# A helical minibinder against a Eubacterium XRE family transcriptional regulator

Target sequence: MDKKFEIGNKIREIRIKKNISVFELAYRTKTSQSHIYQIEGGAQNMSIELLFKIADTLETDPNTILGVKNTVASVDEALNELPFEMKSKLSVLFGAMINQIKEQETTN

Starting binder: PTPFEKNEKAAKAMSKIVVDTLSNSKESNEIKMIFLSVLLHIVHAFEAVVRSMPDNERTRALLYGASLFKATIFEEMEKLSQ

Folding the sequences together gives this model.
């Protein structure tokens, strides 16, 4: 099955389930309705930037749209599968994001 | 610097950590994908927290930075899916 067709069908499925019109998706992603129809029909590739805007608009992640296997059933189970170095990096990144919130609260 | 410039710089720093971690890792693409998936869940949780805060320039800048960081996460996921 054509990968573009699978991706397009997934976008359409999610969009309809979330009750978002082609017009609204096109508007929020700053593209045309025609372009959205072509992508949903598998007739055209989309840029990484557009995939991103679509995923964000649909409140989903792009791996769901791309059909990439998501093997994470829970964060706890996923953490048990990761090596220590990767878990350590996740902790660093989490701390950095929390610090951004704390900095915003203390900056006037 | 503006709140947007601060969050852009932070997003670039975090993105470098992600890219370097994957580039230096000998783990399988499956393990790398698990790493990115967990990270994406953390970013989505972060966005949820920020969206519960008052909507102002600073919280919009936090969401902007998160969107830049997610761009890198998605690009890395796409590379692994090929």
């Amino acid at each position: 099955m054509d990968k573009k067709f699978e991706i397009g069908n997934k976008i359409r499925e999610i969009r309809i389930k979330k009750n978002i019109s082609v017009f609204e998706l096109a508007y929020r992603t700053k593209t045309s309705q025609s372009h959205i129809y072509q992508i949903e029909g598998g007739a055209q590739n989309m840029s990484i930037e557009l995939l991103f805007k679509i995923a964000d608009t649909l409140e989903t992640d792009p791996n769901t749209i791309l059909g990439v296997k998501n093997t994470v059933a829970s964060v706890d189970e996923a953490l048990n599968e990761l090596p220590f170095e990767m878990k350590s990096k996740l902790s660093v990144l989490f701390g950095a994001m929390i610090n951004q919130i704390k900095e915003q609260e203390t900056t006037n | 610097p503006t709140p947007f410039e601060k969050n852009e710089k932070a997003a670039k720093a975090m993105s470098k950590i992600v890219v370097d971690t994957l580039s230096n890792s000998k783990e399988s693409n499956e393990i790398k994908m698990i790493f990115l998936s967990v990270l994406l869940h953390i970013v989505h949780a972060f966005e949820a927290v920020v969206r519960s805060m008052p909507d102002n320039e600073r919280t919009r800048a936090l969401l902007y930075g998160a969107s830049l960081f997610k761009a890198t996460i998605f690009e890395e996921m796409e590379k692994l899916s090929q």

The target was an XRE family transcriptional regulator from Eubacterium, possibly a single domain of it. The binder's three helices covered a hydrophobic patch formed by target Met86, Leu90, Leu93, Met97 and Ile101, with polar Gln100 and Gln104 at one end. All structures and outcomes were computed predictions, untested by experiment.

Each mutant was built on, and compared with, the best design so far, called the template. Changes refer to binder positions, and the residues they contact belong to the target.

## The hydrophobic patch and its borders

The first mutant, H44R+R58D, replaced a helix 2 histidine that grazed target Asp61 and a helix 3 arginine resting on Gln104. It ranked about level with the template and was not kept. Binder Arg44 formed a salt bridge with Asp56 and Asp58 still touched Gln104, without net benefit.

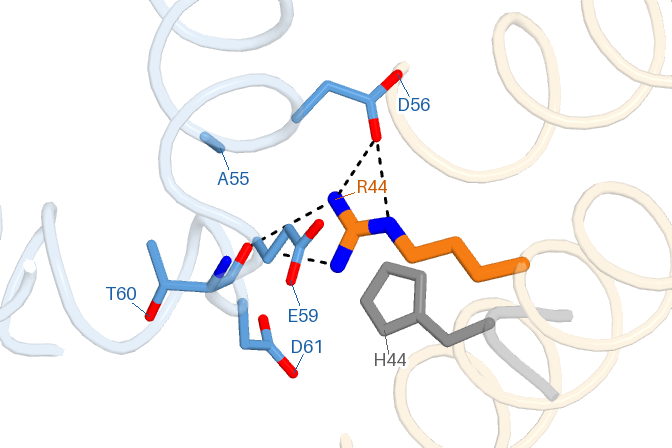
H44R near target Asp56, Thr60 and Asp61, with the old side chain gray, the new one orange and target residues blue. In every panel, a dashed line is a polar contact in that particular model; the description keeps to bonds found in a majority of the models.

F46E+K70R changed a helix 2 phenylalanine lying on target Met97 and Ile101 and a helix 3 lysine touching Phe52. Computed binding fell sharply. No reliable pose emerged, plausibly because glutamate brought a charge onto a nonpolar surface.

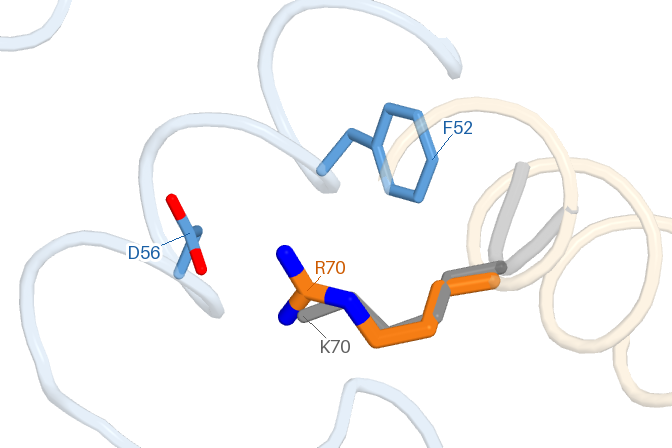
K70R, laid onto the earlier pose, near target Phe52 and Asp56.

In L22W+K32M, both original residues, on helices 1 and 2, only brushed target Met86. The mutant scored far below the template. It too lacked a dependable pose, which such slight contacts did not explain.

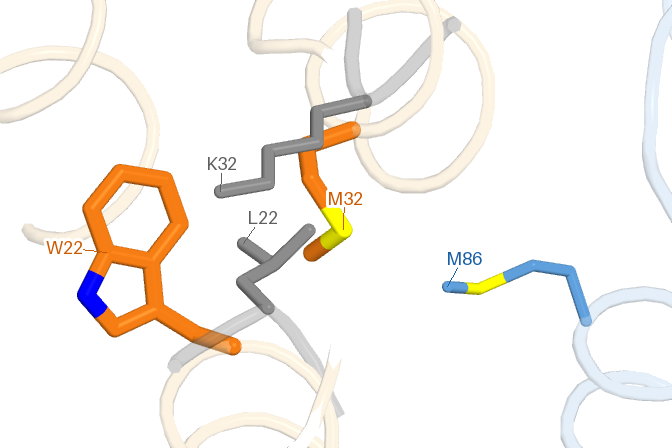
L22W+K32M beside target Met86.

N7Y+I42M replaced a helix 1 asparagine hydrogen-bonded to target Gln100 and a helix 2 isoleucine against Met97. It ranked higher and became the template. Binder Tyr7 lay on Gln100 and hydrogen-bonded to Glu103, while Met42 reached Leu90 and Phe94. The flexible methionine may have fitted the patch better, although neither change was tested alone.

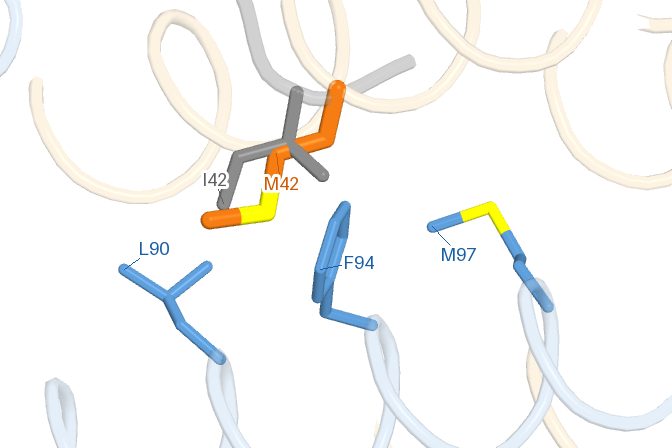
I42M among target Leu90, Phe94 and Met97.

Y7W+L22Q altered that tyrosine and the leucine skirting target Met86. Computed binding went down steeply. The pose shifted, and binder Trp7 kept the Gln100 contact without the bond to Glu103. Either change could have been responsible.

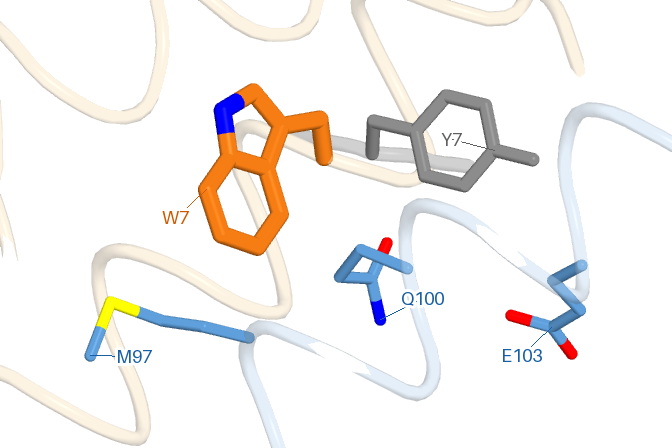
Y7W near target Met97, Gln100 and Glu103.

I31S+K70R removed a helix 2 isoleucine resting on target Met86 and a lysine now paired with Asp56. This mutant ranked lower. In a shifted pose, binder Ser31 hardly reached the target, and Arg70 lay on Ile48 and Phe52 without the salt bridge. Either loss may have mattered.

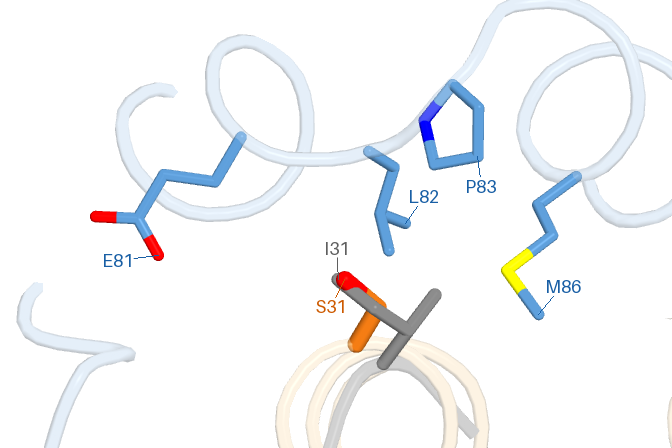
I31S near target Glu81, Leu82, Pro83 and Met86.

## Helix 2 and its surroundings

I31K+H41D+A45G+R51E changed four helix 2 residues. Binder Ile31 had touched Met86, His41 had grazed Asp61, Ala45 had no stable partner, and Arg51 had formed a salt bridge with Glu59. Computed binding went up, and all four changes were carried forward.

Binder Asp41 now nestled against target Asn70 and Thr71, hydrogen-bonding to Thr71 and to the backbone of Thr71 and Val72, while its own backbone bonded to Asn63. Binder Ser37 also bonded to Thr71 through its backbone, Ala48 met Leu66, and Lys31 bonded to the Glu81 backbone. Glu51 gave up the salt bridge. A short carboxylate readily accepts hydrogen bonds from a loop, and glycine may have allowed a closer approach, but the contributions were not separated.

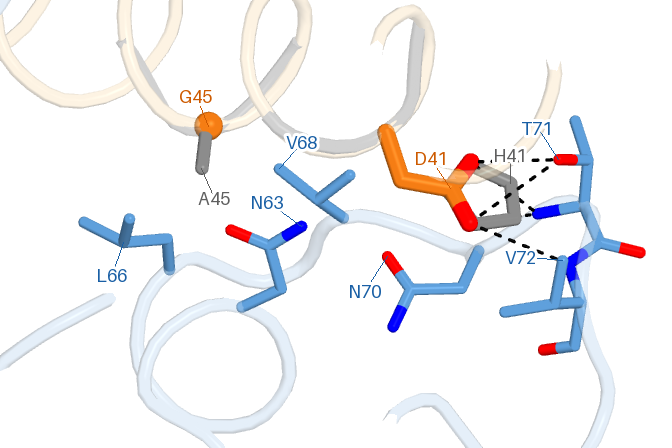
H41D+A45G near target Asn63, Leu66, Asn70, Thr71 and Val72, with the old binder laid onto the new pose.

D41K+V50F replaced that aspartate and a helix 2 valine just within reach of target Ile101. The mutant ranked far lower. Binder Phe50 settled on Ile101, but Lys41 made none of the loop hydrogen bonds, probably being too long and wrongly charged.

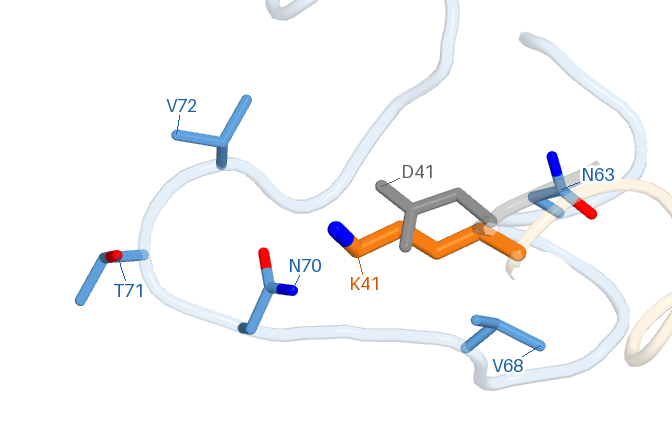
D41K beside target Asn63, Asn70, Thr71 and Val72.

Y7G+D41F+R58Y+L62K changed the loop-bound aspartate, a tyrosine and a helix 3 leucine that both touched target Gln100, and an arginine now paired with Glu103. It scored below the template. The pose moved, binder Gly7 lost contact, and Phe41 lay on Val75. Tyr58 and Lys62 both reached Gln104, which apparently did not replace the lost loop bonds.

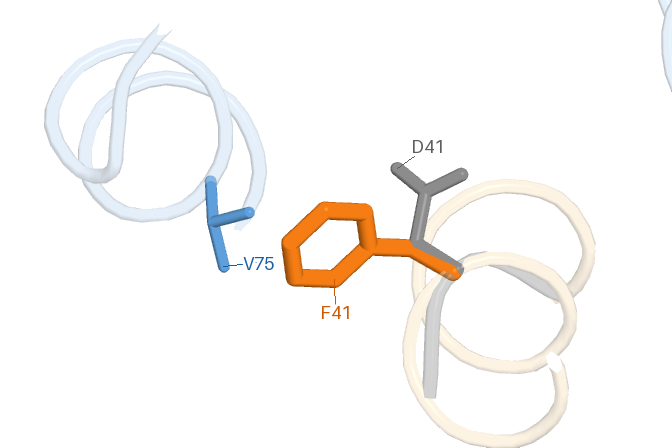
D41F near target Val75, with the old binder laid onto the new pose.

K6Y+S37W changed a helix 1 lysine without a stable partner and the serine bonded to target Thr71. Computed binding dropped heavily. Binder Tyr6 bonded to Glu103 and Trp37 touched Val72, but the pose shifted and Asp41 lost loop contacts. The indole may have crowded the loop.

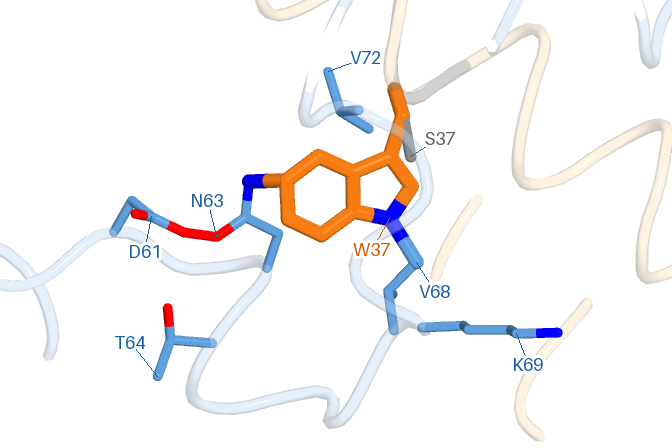
S37W near target Asn63, Val68 and Val72, with the old binder laid onto the new pose.

K6R+G45A altered the same lysine and the glycine lying close to target Asn63, Leu66 and Val68. The result was a much lower rank. Binder Arg6 gained a salt bridge with Glu103, yet Ser37 and Asp41 lost loop contacts, suggesting that even a methyl group at position 45 hindered the approach.

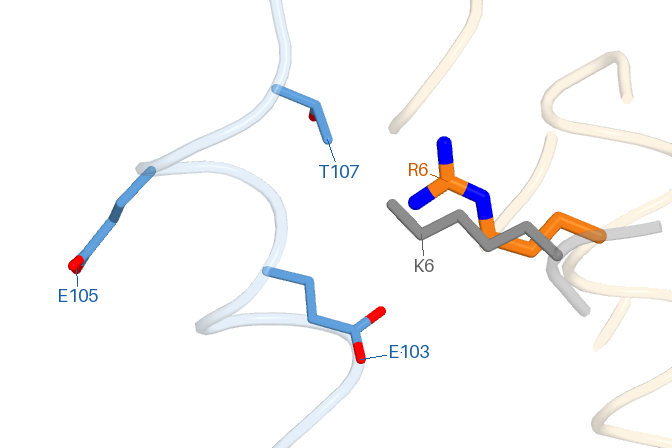
K6R near target Glu103, Glu105 and Thr107.

In Y7V+I34K+G45A+S52K, the tyrosine had touched target Gln100, the isoleucine Ala78, Glu81 and Leu82, and the serine Lys3, while the glycine had bordered Leu66. This mutant scored well below the template. Binder Lys34 paired with Glu81, but Val7 made little contact and Lys52 no lasting one. The pose shifted and loop bonds again disappeared, consistent with crowding at position 45.

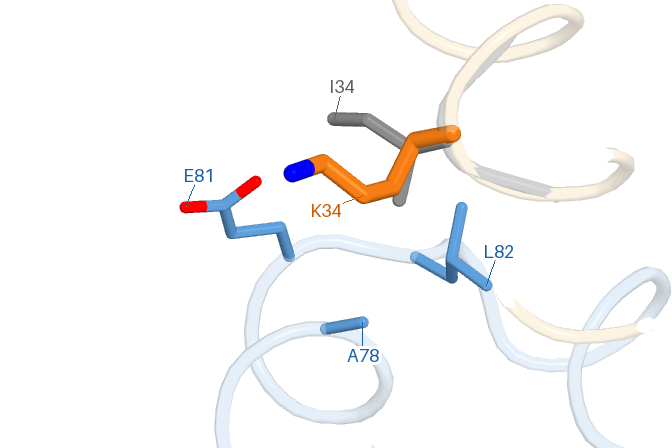
I34K near target Ala78, Glu81 and Leu82, with the old binder laid onto the new pose.

K31M+S37N replaced the residues bonded to target Glu81 and Thr71. It ranked much lower. Binder Met31 spread over Glu81, Leu82 and Pro83, but Asn37 found no lasting partner and Asp41 lost its bond to Asn63. Position 37 may have had little room beyond serine.

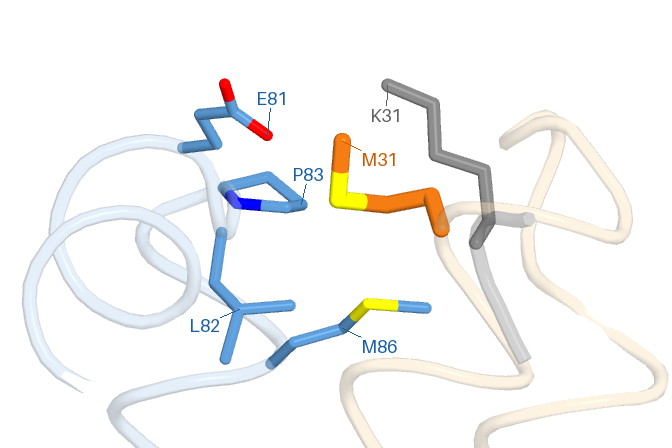
K31M near target Glu81, Leu82, Pro83 and Met86.

I34E+G45M changed the isoleucine on target Ala78, Glu81 and Leu82 and the glycine near Leu66. A large fall in computed binding followed. The pose shifted, with binder Glu34 close to the like-charged Glu81 and Met45 only grazing the target. Repulsion and crowding were both plausible causes.

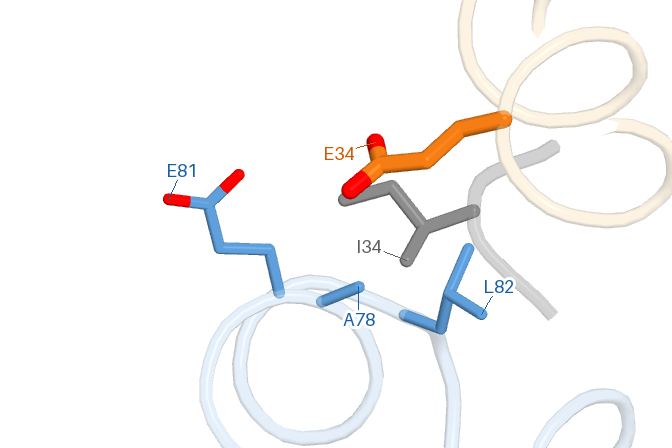
I34E near target Ala78, Glu81 and Leu82.

M42V+H44F replaced the methionine on target Leu90 and Phe94 and a histidine now brushing Val68. The mutant scored far below the template. Binder Val42 touched Phe94 and Met97 but not Leu90, and Phe44 had no stable partner. Loop bonds from Ser37 and Asp41 were lost, so changes beside them may have unsettled the helix's position.

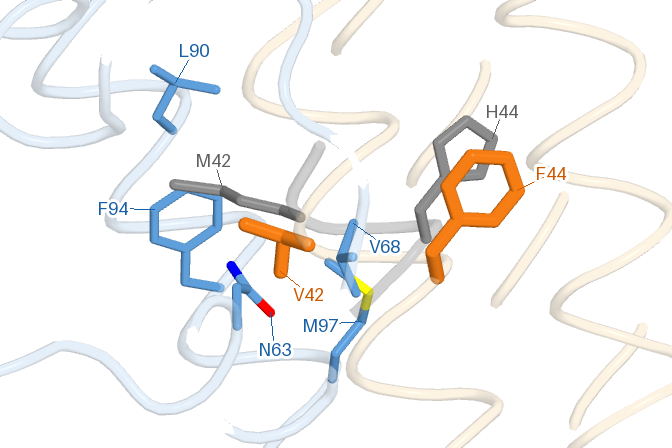
M42V+H44F near target Asn63, Val68, Leu90, Phe94 and Met97.

## Around target Met97, Gln100 and Gln104

S23D+R58D changed a helix 1 serine with no regular contact and the arginine that bonded to target Glu103 and the backbone of Gln100 and Ile101. Computed binding rose, and this mutant became the template. Binder Asp58 rested on Gln104, Tyr7 gained a hydrogen bond to it, and Asp23 stayed clear. The reason was uncertain, since R58D had brought no gain alongside H44R.

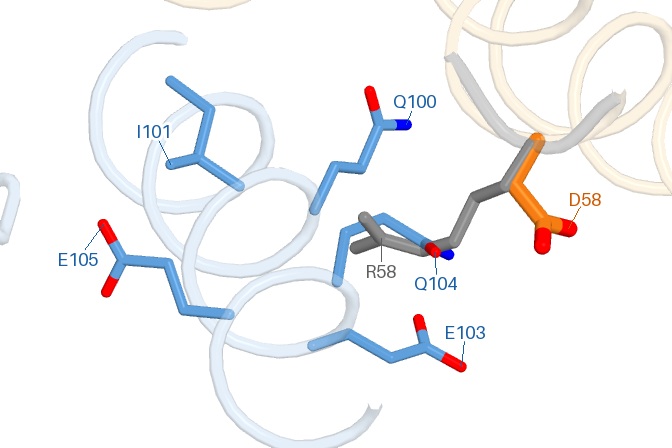
R58D near target Gln100, Ile101, Glu103 and Gln104.

V43T+A71G replaced a helix 2 valine on target Met97 and a helix 3 alanine without a lasting contact. The rank was essentially unchanged, and the template stayed. Binder Thr43 drew back from Met97 while Phe69 gained contact with it, perhaps an even exchange.

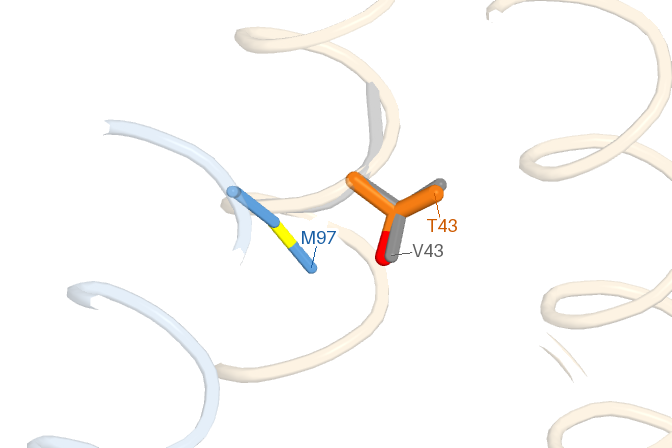
V43T beside target Met97.

L40F+L62I changed a helix 2 leucine grazing target Thr71 and the helix 3 leucine on Gln100. It ranked far lower. Binder Phe40 had no stable partner and Ile62 touched Gln104 instead, differences that hardly explained so large a drop.

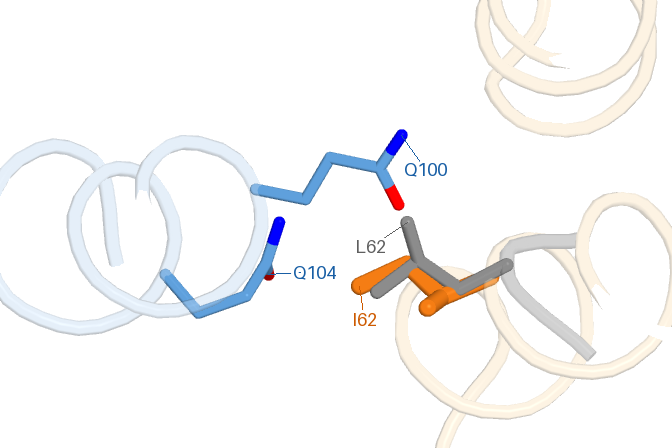
L62I near target Gln100 and Gln104.

L22F+V43T altered the leucine skirting target Met86 and the valine on Met97. The mutant scored above the template and was kept. Binder Phe22 and Thr43 made only slight contacts, while Phe69 reached Met97 and Asn56 bonded to Asn108. Because V43T had been neutral alongside A71G, L22F may have helped, possibly through the binder's own packing.

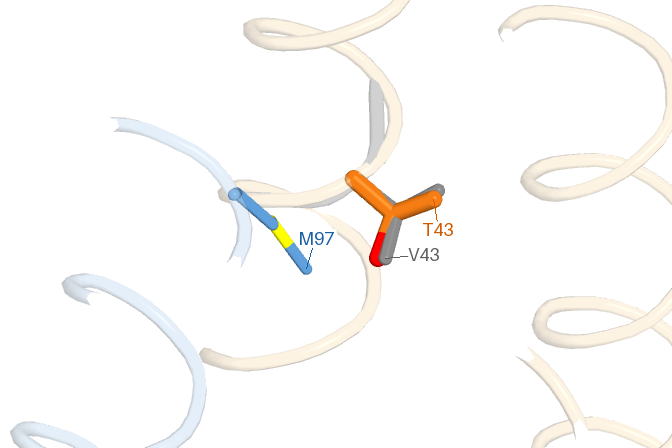
V43T next to target Met97.

## What the target favored

That last mutant was the best design, ranking far above the start with a confidently predicted interface. It carried N7Y+L22F+S23D+I31K+H41D+I42M+V43T+A45G+R51E+R58D.

Final binder: PTPFEKYEKAAKAMSKIVVDTFDNSKESNEKKMIFLSVLLDMTHGFEAVVESMPDNEDTRALLYGASLFKATIFEEMEKLSQ

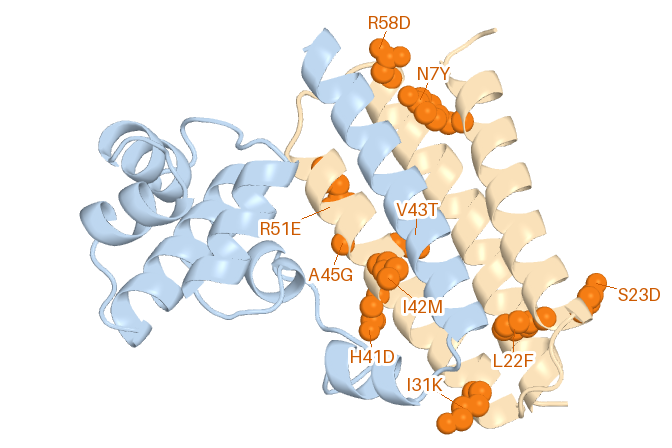
The whole final complex, with the target pale blue, the binder pale orange and side chains that differ from the start as orange spheres.

Every mutant combined changes, so preferences at single positions remained inferences. The predictions favored nonpolar cover for the target helix running from Met86 to Ile101, supplied by binder Met14, Ile17, Phe35, Val38, Leu39, Met42, Phe46 and Phe69. At the edges, they favored binder Ile34 against Ala78 and Leu82, Lys31 at Glu81, and Tyr7, Asp58 and Leu62 around Gln100 and Gln104.

The clearest computed preference was for a close polar fit to target Asn63 and the Asn70–Val72 loop, with aspartate at binder position 41, a small serine at 37 and glycine at 45. The predictions argued against larger residues at these three positions and against charge at 34 or 46. New peripheral salt bridges did not rescue mutants that lost their hold on the loop.